Researcher: The target is a biotin carboxylation domain-containing protein, with this sequence: MSGLAMDPASSSAIDDNDFDEDHGEHHPHRNSVHHKLRASSSIMQLKKLLVANRGEIPIRIFRTAHELSLHTVAVYSHEDRLSMHRQKADEAYEIGARGQYTPVGAYLAGDEIIKIAVEHNVNMIHPGYGFLSENAEFARNVEKAGLIVSL

The starting minibinder is: MSERDERLLRRAERLMRRVDREFADADPEEREEYRESYERELRFIARVFFPDEESFERFVEAFRRREARR

Computed backbone of the complex, before any changes:
């Protein structure tokens, strides 16, 4: 576990108890009620934040999120596929198909971004500033999808 | 507060200490503005860990108390 006393399940950064050991081993726990409750508790602690923006805005938000042990998700236009904000997130997904959106238009594609968030088990979307950050319809649609929107 | 909440408080404090160091050379007024900006962002992001308003407000108040003791 390089670099961080923070945690588990074979390589999982996580609750900075230095787990691990949690065993990361080949004897998976049985699917007993006791194992299920423990696994459910761990899963319920893992939260994902998607930042619906680009450039330095998501990089700053990811910094705060990582300090709080959140898992981070970037979205990016095809033109931004090599951008630093993609590289700083724990997961990253391209908005739409290649060529479907203009470089700016991708970040305004609220339905595509919500689809990505739902598909990848995101809990919260942070729109940053600009783009969808003042779009009330987007905020309502995020909430209708069962996600928290940070405004 | 639960053990998770205590860990979140310590992480929030660590973030704010990093912010204090990062902007140590800024004017006092600018440092306070940066600090407030990061505190707002932290509160909004931390919301994801709390299923109801009461538990979130207890966390925010505990954080404020720890910061006031500095």

Modeller: All structures and binding effects here are computed estimates, and none has been tested experimentally.

Researcher: The first candidate changes E to K at position 41 and F to K at 49, in the binder's second helix. E41 forms a salt bridge with target R60, hydrogen-bonds to target T64 and touches target I61 and T64. F49 rests against target K47 and L70.

Modeller: Computed binding goes down sharply, and no reliable complex emerges. Each lysine would face a positive target residue, so repulsion is plausible, though either replacement could be responsible. The starting design remains the incumbent.

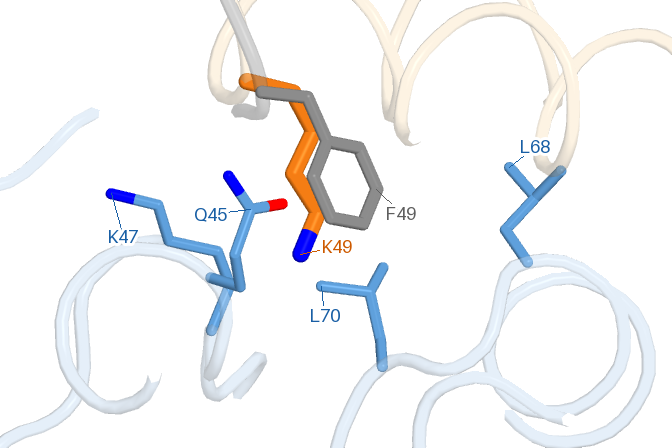
F49K overlaid on the earlier pose near target K47 and L70, with the old side chain gray, the new one orange and target residues blue. These views use one predicted model apiece and draw its polar contacts as dashes; the text goes by what most predictions agree on, which may be fewer bonds.

Researcher: What about L to Y at 15, in the first helix, with Y to F at 38, in the second? L15 touches target T64 and E67, and Y38 lies against target R60.

Modeller: The pair underperforms in silico and is dropped. Both positions keep their partners and Y15 adds a hydrogen bond to target T64, while binder E41 loses target I61. The bulkier ring may shift the packing, but the missing hydroxyl at 38 could also matter.

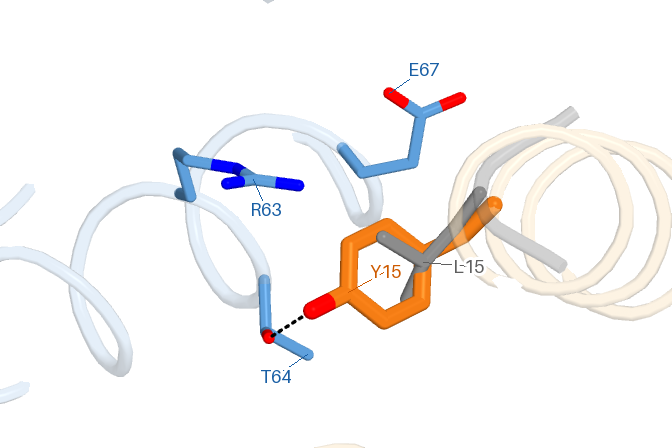
L15Y beside target R63, T64 and E67.

Researcher: And R to E at 7, in the first helix? R7 has no consistent target partner.

Modeller: Predicted affinity rises, making this the incumbent. E7 settles against target M44, although binder R11 loses its hydrogen bond to target S69. Besides adding packing, glutamate may ease the crowding of positive charge on this arginine-rich helix.

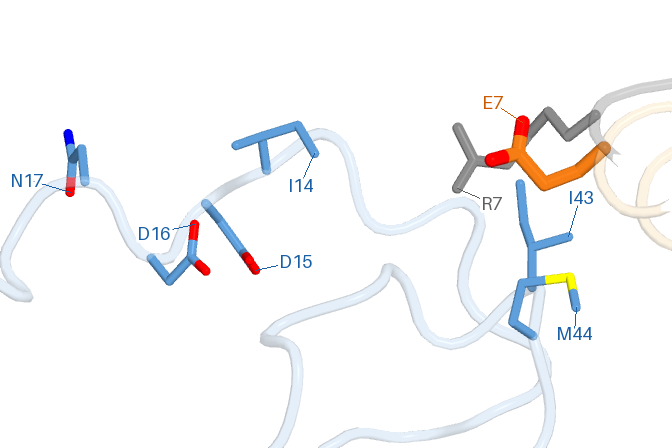
R7E with target I43 and M44.

Researcher: Next come L to R at 42 and I to L at 45, in the second helix. L42 grazes target T64 and L68, while I45 nestles among target L49, T64, L68, L70 and H126.

Modeller: The modelled interface deteriorates severely, leaving no trustworthy pose, so neither is kept. A charge beside this largely hydrophobic patch could be costly, as could leucine's different branching.

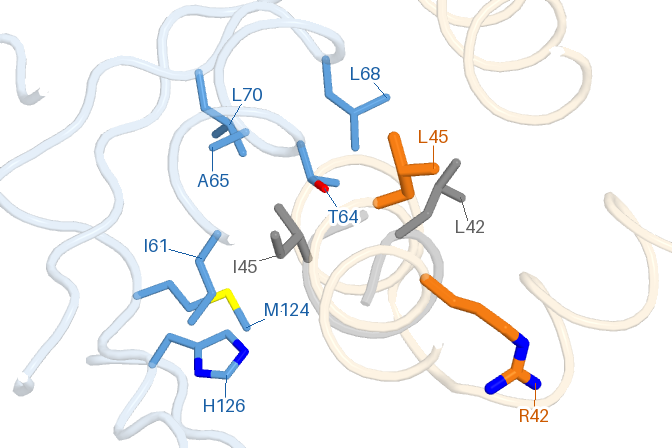
I45L and L42R overlaid on the earlier pose near target T64, L68 and L70.

Researcher: How about R to E at 4, early in the first helix, and F to Y at 49? R4 touches target M44, and F49 touches target M44, K47 and L70.

Modeller: This candidate outperforms the incumbent in silico and replaces it. E4 contacts target I43 and M44 and hydrogen-bonds to the backbone of target Q45. Y49 keeps the ring's packing and adds hydrogen bonds to the backbone of target L68 and S69. Both plausibly help by satisfying main-chain polar groups, but their shares are unknown.

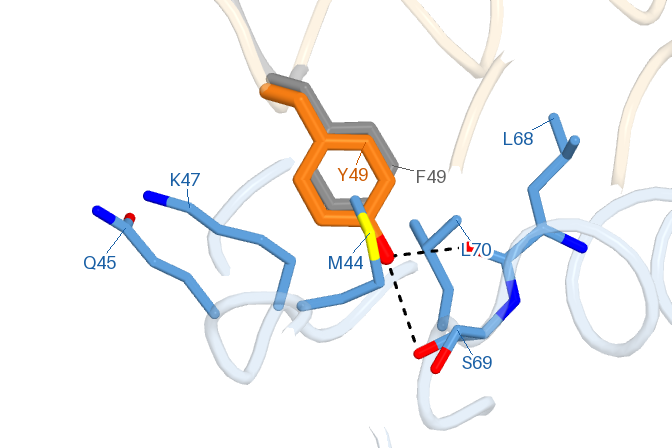
F49Y among target M44, K47, L68, S69 and L70.

Researcher: Consider E to D at 3, near the binder's N-terminus, and L to V at 15. E3 touches target I43, and L15 touches target E67.

Modeller: Computed binding holds level, so the incumbent stays. D3 only brushes target I43, V15 still reaches target E67, and binder R14 loses its salt bridge to that glutamate. Shorter side chains seem tolerated here.

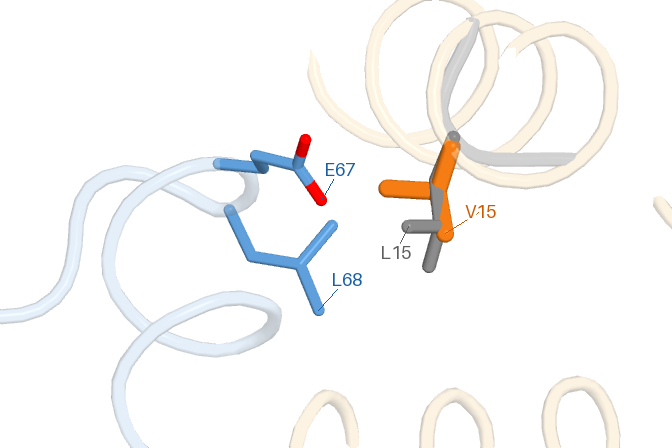
L15V near target E67 and L68, with the old binder overlaid on the new pose.

Researcher: What of E to F at 7 and Y to H at 49? E7 lies against target I43 and M44. Y49 has its ring packing and backbone hydrogen bonds.

Modeller: Predicted affinity falls steeply, and both are discarded. F7 merely skims target S69. H49 retains target L70 and the bond to L68, but loses M44, K47 and the bond to S69. Both replacements give up target M44, which may explain the loss.

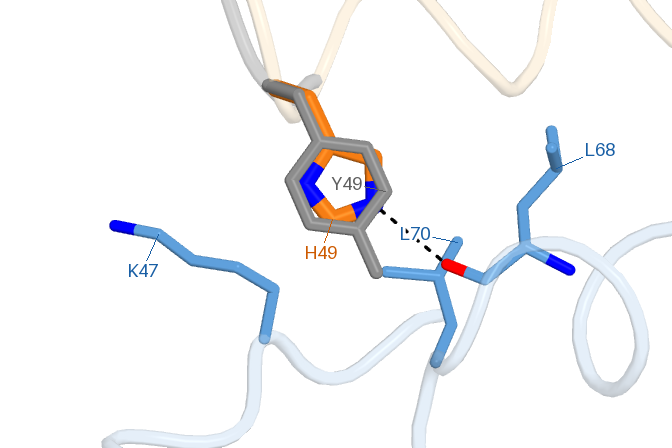
Y49H near target K47, L68 and L70, with the old binder overlaid on the new pose.

Researcher: Take E to R at 3 and R to Q at 11, in the first helix. E3 touches target I43. R11 lies along target E67, L68 and S69, hydrogen-bonding to the E67 backbone.

Modeller: Computed binding goes down, so we keep the incumbent. R3 finds no lasting partner, while Q11 touches target L68 and hydrogen-bonds to target S69. Binder E4 loses target M44 and Q45, suggesting that this end of the helix loosens, through either replacement or both.

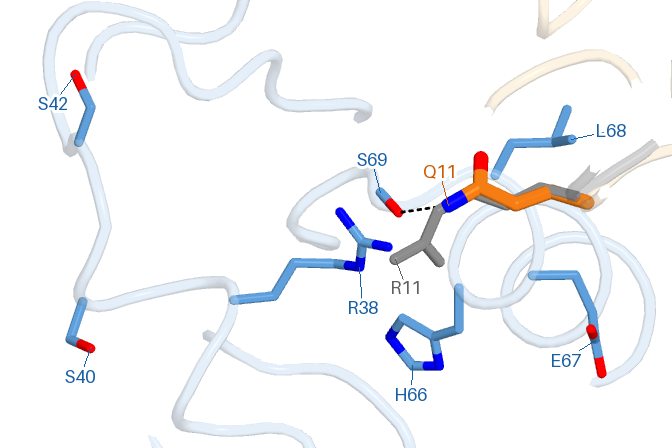
R11Q beside target E67, L68 and S69.

Researcher: And E to M at 3 alone, again replacing the contact with target I43?

Modeller: Predicted affinity is essentially unchanged, and E3 stays. M3 hardly reaches target I43, so that contact probably contributes little.

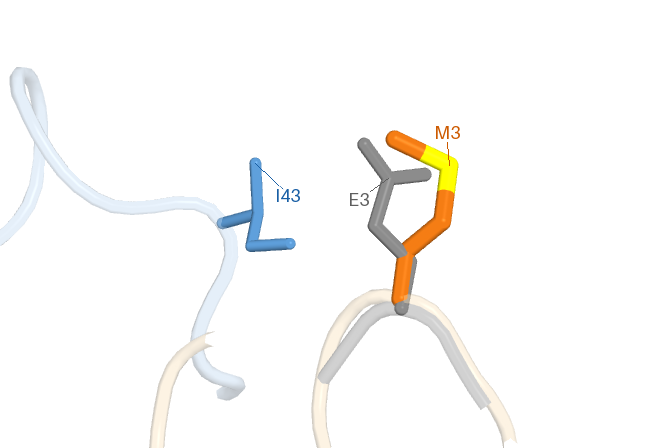
E3M beside target I43.

Researcher: Now L to A at 42 and R to Q at 47, in the second helix. L42 touches target L68, and binder R47 has no regular partner.

Modeller: The candidate ties in silico and is not adopted. A42 only grazes target T64 and L68, while Q47 meets target M124 and I148. Either these contacts are minor or the loss and gain cancel.

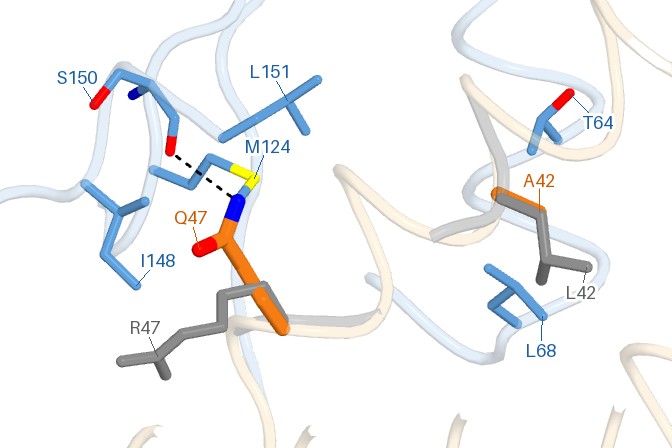
L42A and R47Q near target T64, L68, M124 and I148, with the old binder overlaid on the new pose.

Researcher: What happens with F to Q at 44, in the second helix? F44 rests on target S150.

Modeller: The modelled interface improves, giving a new incumbent. Q44 hydrogen-bonds to H126 on a target strand. An amide probably suits these polar neighbours better than a hydrophobic ring does.

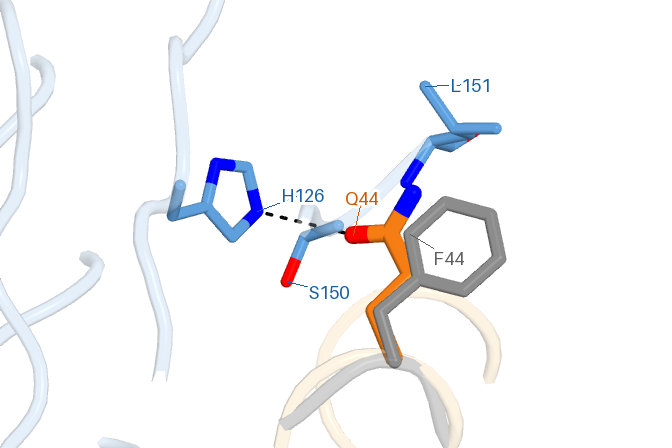
F44Q near target H126, S150 and L151, with the old binder overlaid on the new pose.

Researcher: And E to N at 41? E41 bridges to target R60, hydrogen-bonds to target T64 and touches target I61 and T64.

Modeller: Predicted affinity falls, so E41 stays. N41 keeps only packing against target T64. Binder E33 picks up a salt bridge to target R60, apparently without compensating. Glutamate's reach and charge both seem useful.

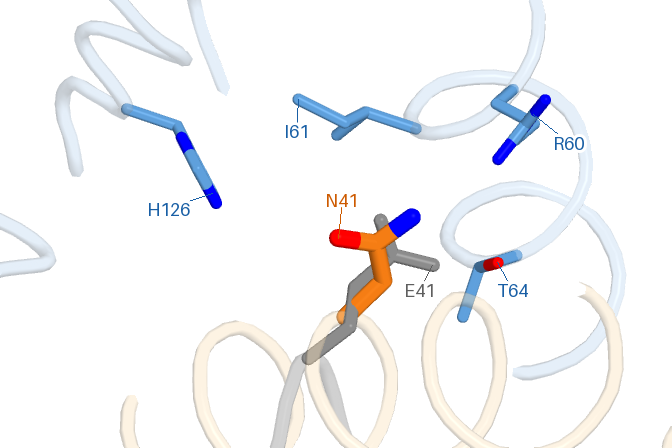
E41N near target R60, I61 and T64.

Researcher: How does I to H at 45 fare? I45 sits among target L49, T64, L68 and L70.

Modeller: It underperforms in silico and is set aside. H45 hydrogen-bonds to target T64 and gains target A65, but loses target L49, and binder E41's salt bridge disappears. A flat, polar ring probably fits this hydrophobic patch less well.

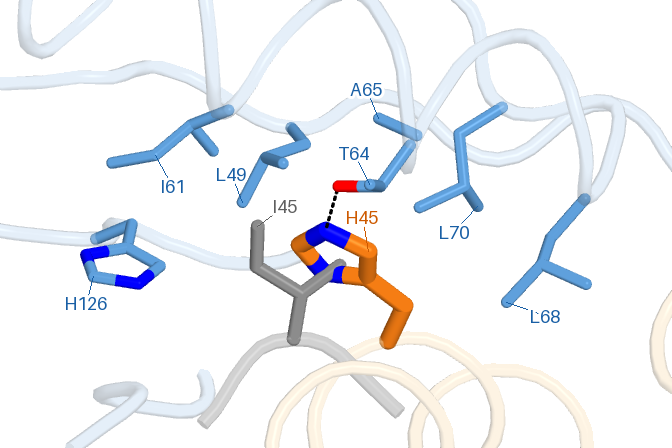
I45H among target L49, T64, A65, L68 and L70.

Researcher: Suppose L becomes H at 15 and V becomes H at 48, in the second helix. L15 touches target T64 and E67. V48 contacts target K47, L70, N123 and M124.

Modeller: Computed binding drops heavily, with no dependable pose, and the incumbent stands. Histidine may crowd valine's snug site, but position 15 could be equally responsible.

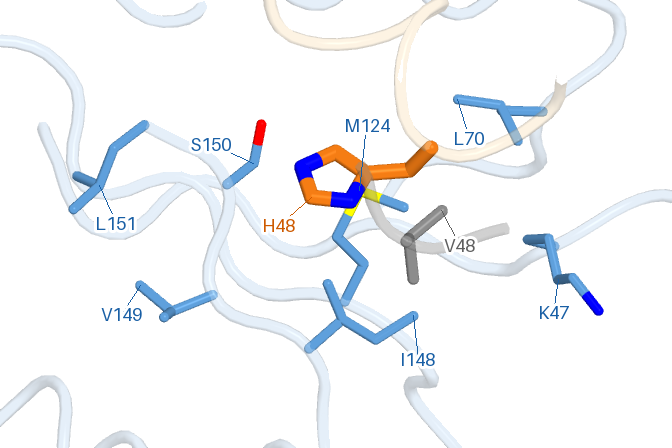
V48H near target K47, L70 and M124.

Researcher: What about R to A at 11, replacing the side chain that spans target E67, L68 and S69?

Modeller: The modelled interface is about as good, so R11 remains. A11 touches only target L68, while binder E7 gains hydrogen bonds to target S42 and the I43 backbone. These may offset the loss.

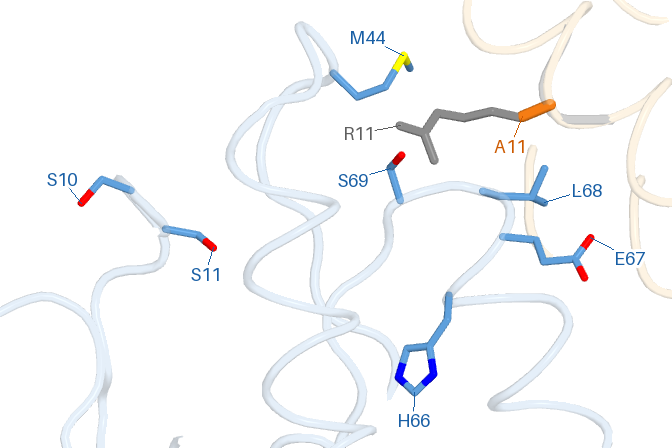
R11A near target E67, L68 and S69.

Researcher: And L to M at 15, where leucine touches target T64 and E67?

Modeller: Computed binding is steady, and leucine stays. M15 keeps the same partners, suggesting that a flexible nonpolar chain serves equally well.

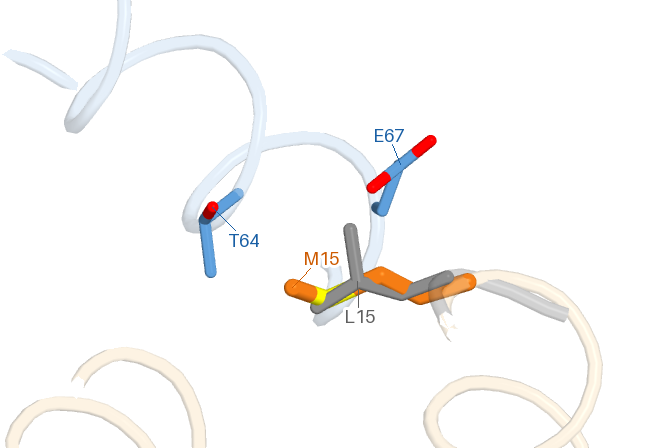
L15M beside target T64 and E67.

Researcher: Then E to A at 22, in the first helix? E22 forms a salt bridge with target R63.

Modeller: Predicted affinity stays much the same, so the incumbent holds. A22 has no stable contact, but binder R18 no longer sits close to target R63. Relieving that repulsion may balance the lost bridge.

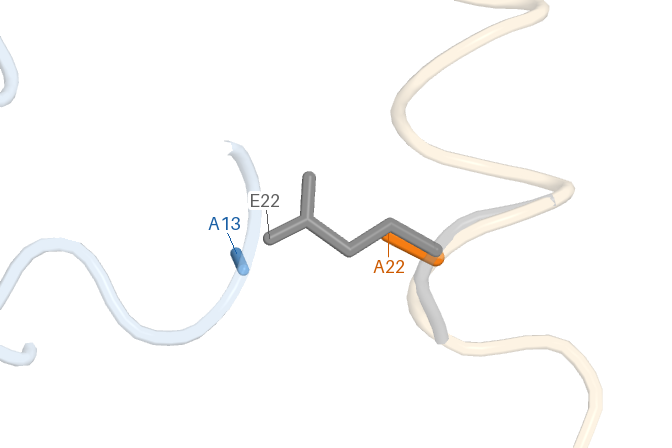
E22A with target A13, with the old binder overlaid on the new pose.

Researcher: Which design comes out best?

Modeller: The one carrying R to E at 4 and 7, F to Q at 44 and F to Y at 49. It far outperforms the start in silico, with a confidently predicted interface. Its sequence is: MSEEDEELLRRAERLMRRVDREFADADPEEREEYRESYERELRQIARVYFPDEESFERFVEAFRRREARR

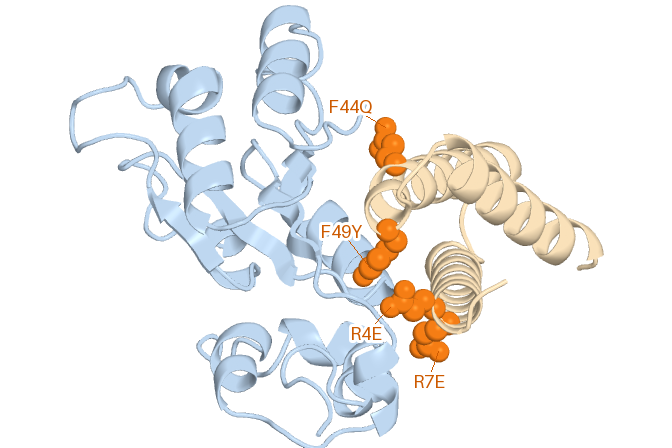
The final complex, with the target pale blue, the binder pale orange and side chains that differ from the start as orange spheres.

Researcher: What does this target want from a binder?

Modeller: The predictions favor a second helix with glutamate at 41 facing target R60, glutamine at 44 for target H126, and isoleucine at 45 against target L49, L68 and L70. On the first helix, they favor glutamate at 7 beside target M44. With evidence only from paired replacements, they also favor glutamate at 4, compact valine at 48, and tyrosine at 49 to combine packing with backbone hydrogen bonds.

Binder positions 3, 11 and 22 tolerate some change, and 15 accepts moderate-sized nonpolar side chains. The predictions argue against a shorter, neutral residue at 41 or histidine at 45. Less certainly, they discourage positive charge at 41, 42 or 49, rings at 7, 15 or 48, and histidine at 49.